# Fitting an antibody to a Streptomyces DUF3085 domain

A tyrosine on one of the target's helices stands out at this site, an aromatic ring on a surface rich in aspartate and glutamate. The target is a DUF3085 domain-containing protein from Streptomyces, and the binder is an antibody Fv. All structures here are computed, and each verdict rests on a prediction of the interface, not on a measured affinity.

Target sequence: MTQNTGESYQLPDDSHLAQVLDRAEAPNAKADDVARIMCLLLAAEVRDILTGHEYPAPFDATGLELLCTAEGAVRTSGAYWTGDGTRREFEEAGAEYHLDAWACELDDTNRDTWSLLCELLSDDGATVRYRLDLTRAATL

Starting design: VH: QVQLKQSGPGLVQPSQSLSITCTVSGFSLKYYIFHWVRQSPGKGLEWLGVIAGDGNTEYNTPFTSRLSINKDNSKSQVFFKMNSLQSNDTAIYYCAREGPGIRRGLEYWGQGTLVTVSA VL: DILLTQSPVILSVSPGERVSFSCRASQSIGAYLHWYQQRTNGSPRLLIKYVNELQSGIPSRFSGSGSGTDFTLSINSVESEDIADYYCQQTKSLPTTFGAGTKLELK

Modelled complex:
């Protein structure tokens, strides 16, 4: 696919996204497949938020901040990075709870898979901060 | 298939508490986001709050001091509790589920629970 | 809070006519606009997601259009089963809000 001016990354269409979620919900879904699917859905949600569900519209995002507790629970912080490295926060109230619906399926059982898509930013003993690479997440 | 079935009282005395249970079937609770919405002649459809797949809640500002939403994934139940009811809380109360994935919009609704707060 | 203003309050039409329902948002909501039908004694029923995505089982005579702040639900040939109240909802931000509704009735 040639570069799409104004979009940071390409995503499958909505029917494909629904299909991959069905795989994650399957009783026999593998933990690594769940992690890959959730990272893809996180990238899809970021685009959805930034474009207002208007997918031809341009958006600029390359990284999503993930917070991991000492117990291995993962959530989003509400922050993301643009292509020039600027850290921003989502403007709309409640953006985090849709993102956290996917992030909460990332845990210690699938850490080897999702952490390979991330850059470790900091570890203060109580919270580990990661930057998820949205471009790589979108290609899964 | 997907069903949201509500239970709870129909007649409530002033200042008492309201409890409604939304029992779901046809899907796993943990992947879905649930909302509570009420409908009254004076205010129409009014959003009350939401519980996400991870159990986090957000409540509409007027209700934050008296509303509690919880769930039990193992029982496939979402719980609504509102304290200190007054006559203007008379309404039909609904549980509703968002679509799957990144989709929004309330795809499935319970049958509604009519709550009347006696004068 | 984002206010949704629906107009008119009541639409009275004859069977077979085309009808349109208006929903206007107090600020831009992108495509986060959904339409519901509610028949007497029924729960709301999702008709259209994201401005124009017709839900499964909804007749093709229903359609939606608009963007930003101005949105329209249309029925290209009204049938008697379409007698109901119609609501729009925005899901761009919390609190999610609904319009006051438009009642469709037959002459």
């Amino acid at each position: 696919m040639t570069q799409n001016t104004g979009e940071s990354y390409q995503l499958p269409d909505d029917s494909h996204l629904a299909q991959v979620l069905d795989r994650a919900e399957a009783p026999n879904a593998k933990a690594d497949d769940v992690a890959r699917i959730m990272c893809l859905l996180l990238a899809a949600e970021v685009r959805d938020i930034l474009t207002g569900h208007e997918y031809p519209a341009p958006f600029d995002a390359t990284g999503l901040e993930l917070l991991c507790t000492a117990e291995g629970a993962v959530r989003t912080s509400g922050a993301y990075w643009t292509g020039d490295g600027t850290r921003r926060e989502f403007e709309e109230a409640g953006a985090e709870y849709h993102l956290d619906a996917w992030a909460c399926e990332l845990d210690d059982t699938n850490r080897d898979t999702w952490s390979l898509l991330c850059e470790l930013l900091s570890d203060d003993g109580a919270t580990v901060r990661y930057r998820l690479d949205l471009t790589r997440a979108a290609t899964l | 298939q997907v069903q949201l079935k509500q239970s709870g009282p129909g007649l409530v005395q002033p200042s008492q508490s309201l409890s409604i249970t939304c029992t779901v079937s046809g899907f796993s609770l943990k992947y879905y986001i649930f909302h509570w919405v009420r409908q009254s002649p004076g205010k129409g459809l009014e959003w009350l709050g939401v519980i996400a797949g991870d159990g986090n809640t957000e409540y509409n500002t007027p209700f934050t001091s008296r509303l509690s939403i919880n769930k039990d994934n193992s029982k496939s139940q979402v719980f609504f509790k509102m304290n200190s009811l007054q006559s203007n809380d008379t309404a039909i109360y609904y549980c509703a589920r968002e679509g799957p994935g990144i989709r929004r919009g309330l795809e499935y609704w319970g049958q509604g629970t009519l709550v009347t707060v006696s004068a | 809070d984002i206010l949704l203003t629906q107009s008119p309050v009541i639409l009275s039409v004859s069977p077979g006519e085309r009808v349109s329902f208006s929903c206007r948002a107090s600020q831009s909501i992108g495509a986060y606009l959904h339409w519901y039908q509610q028949r007497t004694n029924g729960s709301p029923r999702l008709l259209i997601k994201y401005v124009n995505e017709l839900q499964s089982g909804i007749p093709s005579r229903f359609s939606g259009s608009g963007s930003g702040t101005d949105f329209t639900l249309s029925i290209n040939s009204v049938e008697s089963e379409d007698i109901a109240d119609y609501y729009c909802q925005q899901t761009k931000s919390l609190p999610t809000t609904f319009g006051a509704g438009t009642k469709l009735e037959l002459k």

Binder residues carry H: or L: for the heavy or light chain, numbered sequentially along each, and target residues have no prefix. The tyrosine is Y97, which meets H:I33, H:V50 and L:L94. CDR-H1 lies against E25 and E105, CDR-H3 reaches E45 and D48, and CDR-L1 follows the loop around G52 and H53. Each trial edits the template, meaning the best design so far.

## Trial 1: H:D54N, L:G30Y and L:Y32A

These edits are predicted to weaken binding greatly, and the complex has no reliable model. In the template, H:D54 of CDR-H2 pairs with R75 but sits near the like charge of D100, so asparagine gives up both attraction and repulsion. In CDR-L1, tyrosine adds bulk where L:G30 only grazes the target, while alanine removes the L:Y32 ring and its hydrogen bonds to D48. Any of these could be responsible.

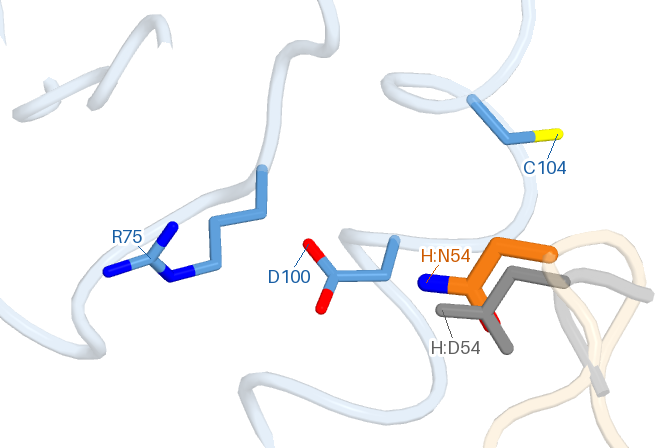
H:D54N near R75, D100 and C104, with the old side chain gray, the new one orange and target residues blue. Only one of the repeated predictions is pictured each time, with dashes for its possible hydrogen bonds; the text goes by what most predictions agree on, which may be fewer bonds.

## Trial 2: H:R104Y and L:K92N

The variant ranks far worse, with no dependable placement on the target. H:R104 in CDR-H3 forms a salt bridge with E45, and L:K92 in CDR-L3 forms one with E92. Neither replacement is charged, so losing complementarity to this acidic surface is a plausible cause.

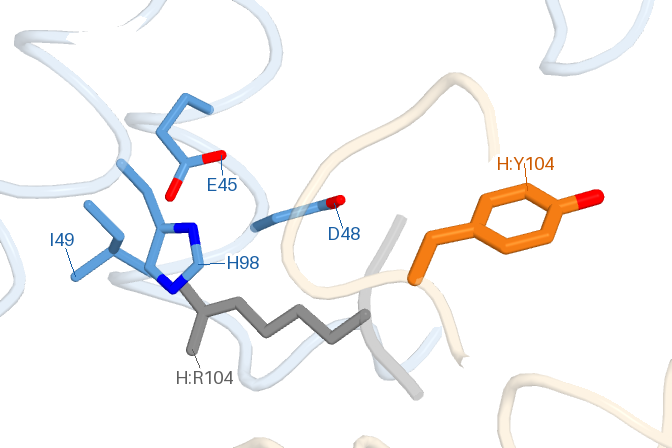
H:R104Y with E45, D48, I49 and H98.

## Trial 3: H:I33R and L:Y50G

This pair is expected to make a much weaker binder, and its docking is uncertain. H:I33 in CDR-H1 rests on Y97, H98 and A101, where a long, charged arginine may be hard to accommodate. Glycine in CDR-L2 also removes the ring lying against H53.

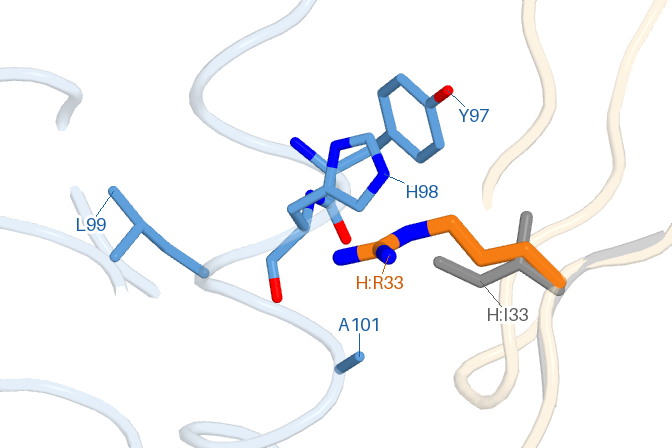
H:I33R laid onto the earlier design's pose, beside Y97, H98, L99 and A101.

## Trial 4: H:A52Y and L:L94M

Binding is predicted to diminish sharply, again without a trustworthy structure. Both positions border Y97: H:A52 brushes it from CDR-H2, and L:L94 leans on it from CDR-L3. A new ring could crowd that space, or flexible methionine could fit less snugly than leucine.

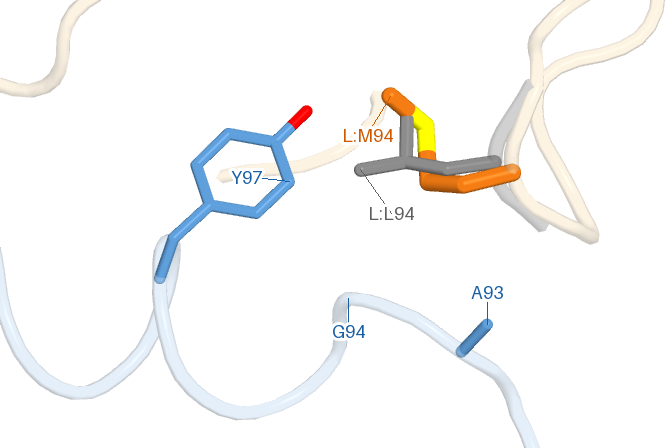
L:L94M laid onto the earlier design's pose, beside A93, G94 and Y97.

## Trial 5: H:G53T and H:I102T

The two threonines are predicted to strengthen binding, and the variant becomes the template. H:G53 has no lasting contact, whereas threonine extends CDR-H2 onto A101. In CDR-H3, H:I102 lies along A44, E45 and D48, and the smaller, more polar threonine settles against H98 and W102 instead. The gain comes despite losing the L:K92 salt bridge to E92, and either edit may supply it.

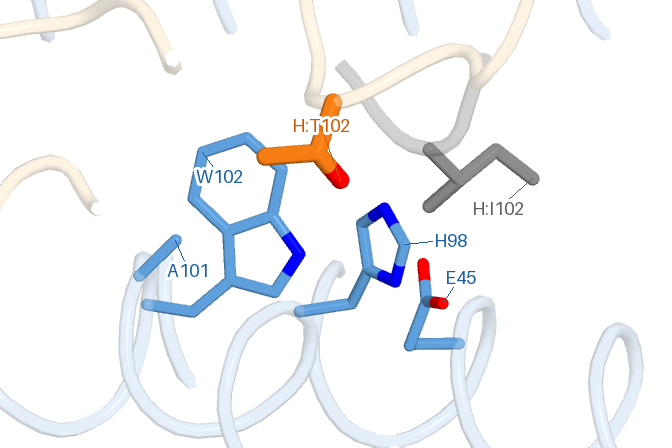
H:I102T with E45, H98, A101 and W102, the old binder laid onto the new pose.

## Trial 6: H:T53M and H:D54Y

The modelled interaction gets weaker. Methionine still touches A101, and tyrosine keeps the contact with C104 while removing the negative charge beside D100. These contacts do not explain the decline, though the bulkier pair may strain CDR-H2.

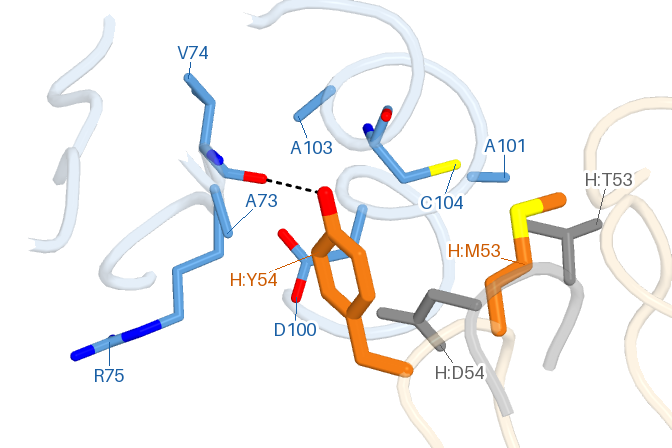
H:T53M and H:D54Y among A73, V74, R75, D100, A101, A103 and C104.

## Trial 7: H:Y31N and L:G30Y

This combination ranks far worse and yields no convincing complex. H:Y31 in CDR-H1 lies against E25 and E105, a surface that asparagine is probably too small to cover. L:G30Y again adds a ring near G52 and E54, so the blame cannot be divided.

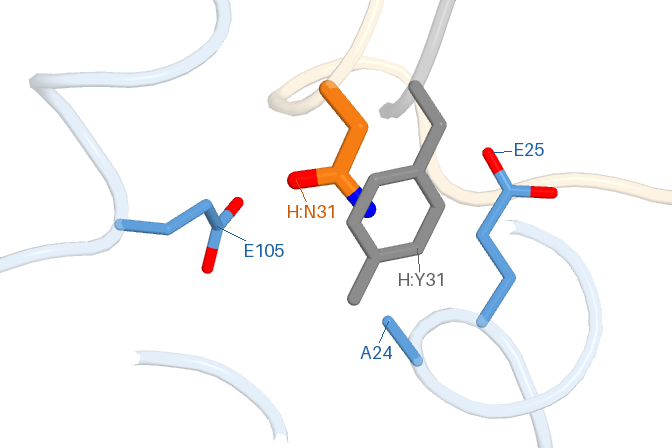
H:Y31N with A24, E25 and E105.

## Trial 8: H:Y31D and H:T53S

These substitutions are predicted to weaken binding substantially. Aspartate replaces the ring with a negative charge near E105, which should be repulsive. Serine lacks threonine's methyl group and only skims A101 and C104. The binder shifts, and H:R103 loses its salt bridge to D14.

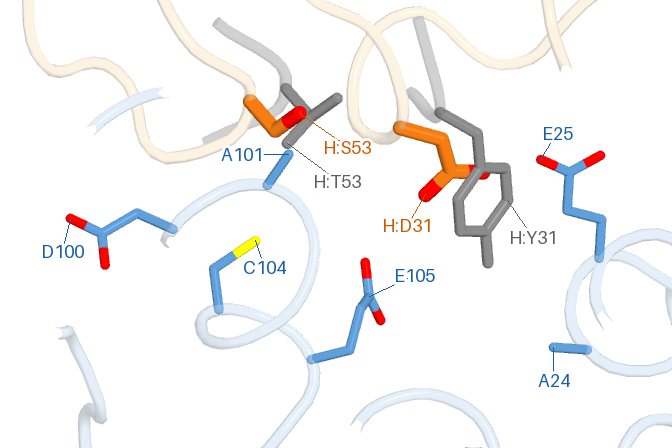
H:Y31D and H:T53S with A24, E25, D100, A101, C104 and E105.

## Trial 9: L:Y32L and L:Y50D

The result is expected to be a weaker binder. Leucine keeps L:Y32's packing against G52 and H53 but, without a hydroxyl, loses the hold on D48. Aspartate retains contact with H53 and adds a hydrogen bond to it. The Fv also moves, breaking the salt bridges from H:R103 to D14 and H:R104 to E45, and bringing H:R104 near the like charge of R47. Fresh contacts with L21 and H53 apparently do not compensate.

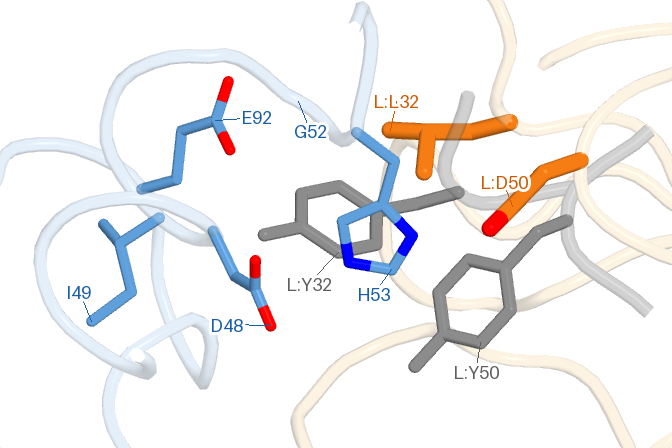
L:Y32L and L:Y50D with D48, I49, G52, H53 and E92.

## Trial 10: H:Y31F, H:D54G and L:Y32R

Together these are predicted to diminish binding. Phenylalanine adds L21, A24 and M38 to the tyrosine's contacts, while glycine nearly lets go of C104. Arginine forms salt bridges with D48 and E92, but neither it nor neighbouring L:A31 now rests on H53. Lost packing may outweigh the new charge pairs.

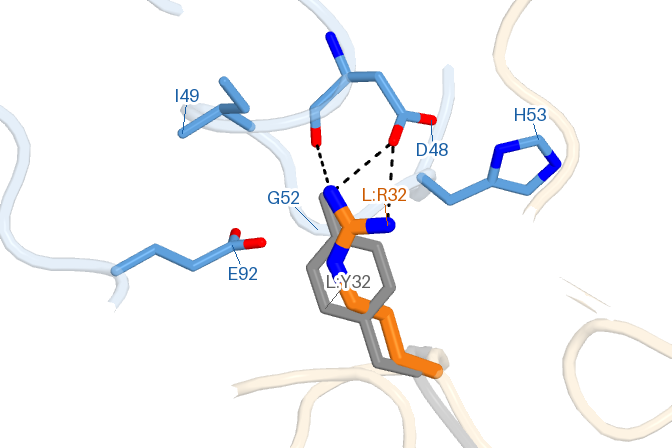
L:Y32R with D48, I49, G52, H53 and E92.

## Trial 11: H:Y31F and L:S93G

The modelled interaction gets stronger, and both edits enter the template. Phenylalanine again reaches L21, A24 and M38 while keeping E25 and E105, and H:I33 gains contact with A101. A ring without a hydroxyl plausibly suits this nonpolar patch. Position L:93 in CDR-L3 makes only glancing contact before and after, so H:Y31F is the likelier contributor, although glycine could alter the loop. The comparison also points to the other edits of trial 10 as the cost there.

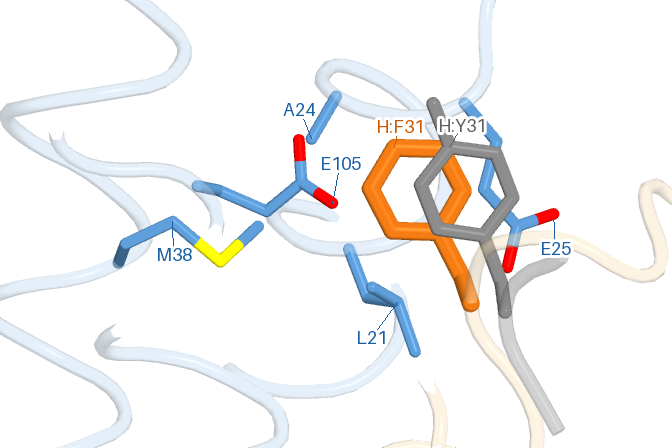
H:Y31F with L21, A24, E25, M38 and E105.

## Trial 12: H:K30R and L:Y50E

This variant ranks far worse. Arginine preserves the CDR-H1 salt bridge to E105, and glutamate keeps the contact with H53 while adding a hydrogen bond. The losses are elsewhere: H:F31 leaves L21, and hydrogen bonds from H:E98 to Y97 and from L:Y32 to D48 disappear. New ones from H:R104 to H98 and L:Y32 to E92 seem not to make up for them.

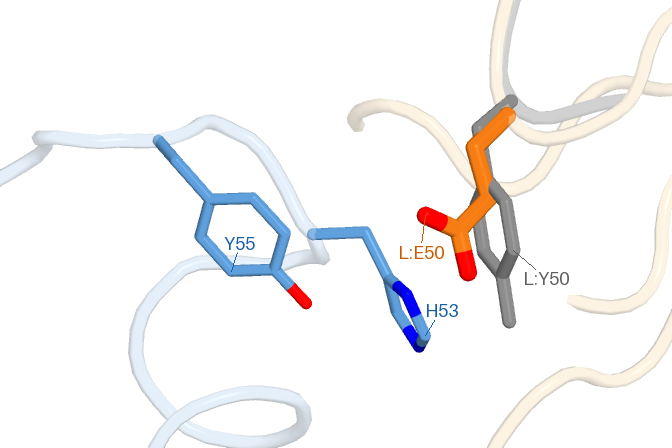
L:Y50E with H53 and Y55.

## Trial 13: H:K30R, H:R103Q and L:Y50E

This set is predicted to boost binding and becomes the template. H:R30 packs against E105 as well as pairing with it, and L:E50 stays on H53. In CDR-H3, glutamine gives up the salt bridge to D14 and barely reaches it. H:T102 gains D48, while H:R104 loses E45 and H:E98 loses its hydrogen bond to H98.

Only H:R103Q separates this variant from trial 12, so it accounts for the reversal in this background. Releasing D14 may let the loop sit more comfortably, but the contacts alone do not establish that.

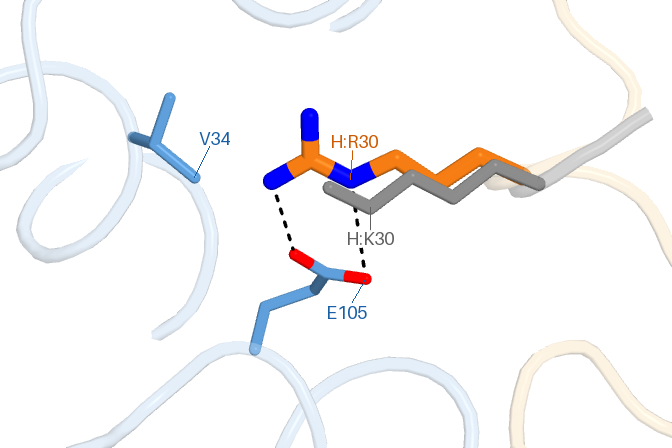
H:K30R with V34 and E105.

## Trial 14: H:T53M and L:G30L

A much weaker binder is expected from this pair. Methionine spreads over A101, W102 and C104 but cannot make the hydrogen bond that H:T53 now forms with the backbone of A101. Leucine presses on G52, and nearby L:Y32 loses its packing against D48. Although H:R104 regains E45, the added bulk seems a poor trade.

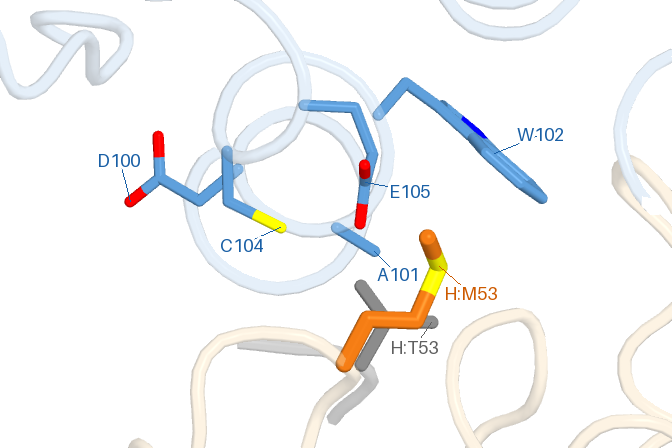
H:T53M with D100, A101, W102, C104 and E105.

## Trial 15: H:F31V, L:G30D and L:L94G

Predicted binding weakens markedly, and no credible pose emerges. Valine is hydrophobic but probably too short to span L21, M38 and E105 as phenylalanine does. Aspartate puts a negative charge near E54, and glycine removes the leucine lying on Y97. Each is a possible liability.

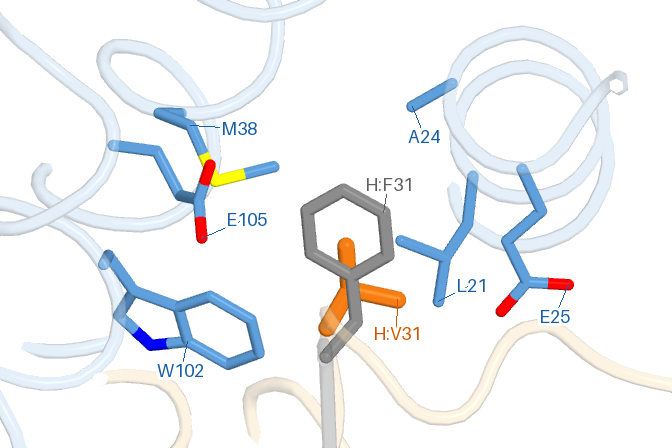
H:F31V with L21, A24, E25, M38, W102 and E105.

## Trial 16: H:Q103Y, H:R104V and L:A31S

The modelled interaction gets much weaker. Tyrosine reaches H98 and hydrogen-bonds to the backbone of A93, G94 and A95. Valine, however, gives up H:R104's packing on H98 and its salt bridges, which in this template go to D48 and E92. Serine turns to E54 in place of L:A31's packing on H53 and backbone bond with G52. H:T102 finds new hydrogen bonds but leaves A44 and D48, and L:Y32 loses a hydrogen bond to D48. The weakened hold on D48 may well matter most.

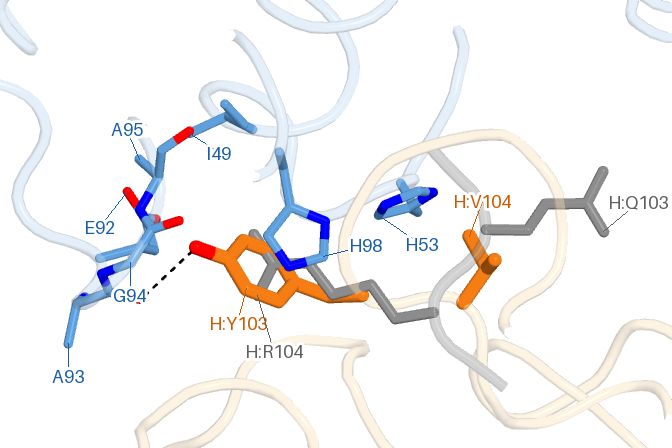
H:Q103Y and H:R104V with I49, H53, E92, A93, G94, A95 and H98, the old binder laid onto the new pose.

## The resulting design

The best design is that of trial 13, which ranks far better than the start and has a confidently predicted interface. It carries H:K30R, H:Y31F, H:G53T, H:I102T, H:R103Q, L:Y50E and L:S93G.

Final design: VH: QVQLKQSGPGLVQPSQSLSITCTVSGFSLRFYIFHWVRQSPGKGLEWLGVIATDGNTEYNTPFTSRLSINKDNSKSQVFFKMNSLQSNDTAIYYCAREGPGTQRGLEYWGQGTLVTVSA VL: DILLTQSPVILSVSPGERVSFSCRASQSIGAYLHWYQQRTNGSPRLLIKEVNELQSGIPSRFSGSGSGTDFTLSINSVESEDIADYYCQQTKGLPTTFGAGTKLELK

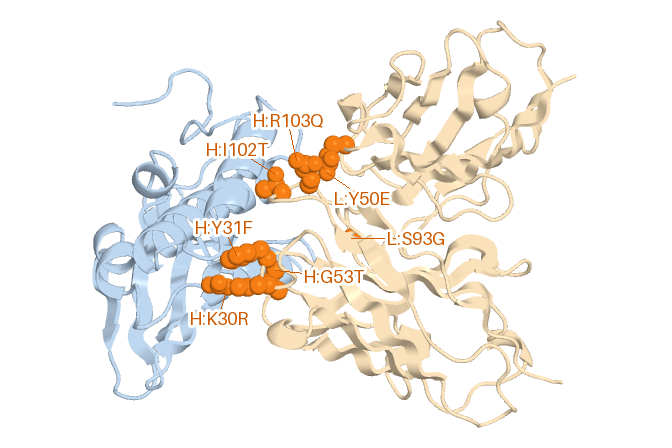
The whole final complex, with the target pale blue, the binder pale orange and side chains that differ from the start as orange spheres.

## What this target wants from a binder

The predictions favor an aromatic ring at H:31, preferably phenylalanine, over L21, A24 and M38, with a positive side chain at H:30 for E105. Around Y97 they favor compact nonpolar residues: H:I33, H:V50, H:A52 and L:L94. Threonine at H:53 offers A101 both packing and a backbone hydrogen bond.

D48 appears to be the polar anchor, served by tyrosine at L:32, arginine at H:104 and threonine at H:102, while L:A31 holds the backbone at G52. Charge pairing is not always rewarded: alongside H:R30 and L:E50, neutral glutamine at H:103 ranks far better than the arginine that reaches D14.

The models argue against shrinking H:31 or making it acidic, putting methionine at H:53, adding a side chain at L:G30, and replacing H:D54, L:Y32 or H:R104. Each of these is tested only in company with other edits, so they are cautions drawn from recurring patterns, not isolated effects.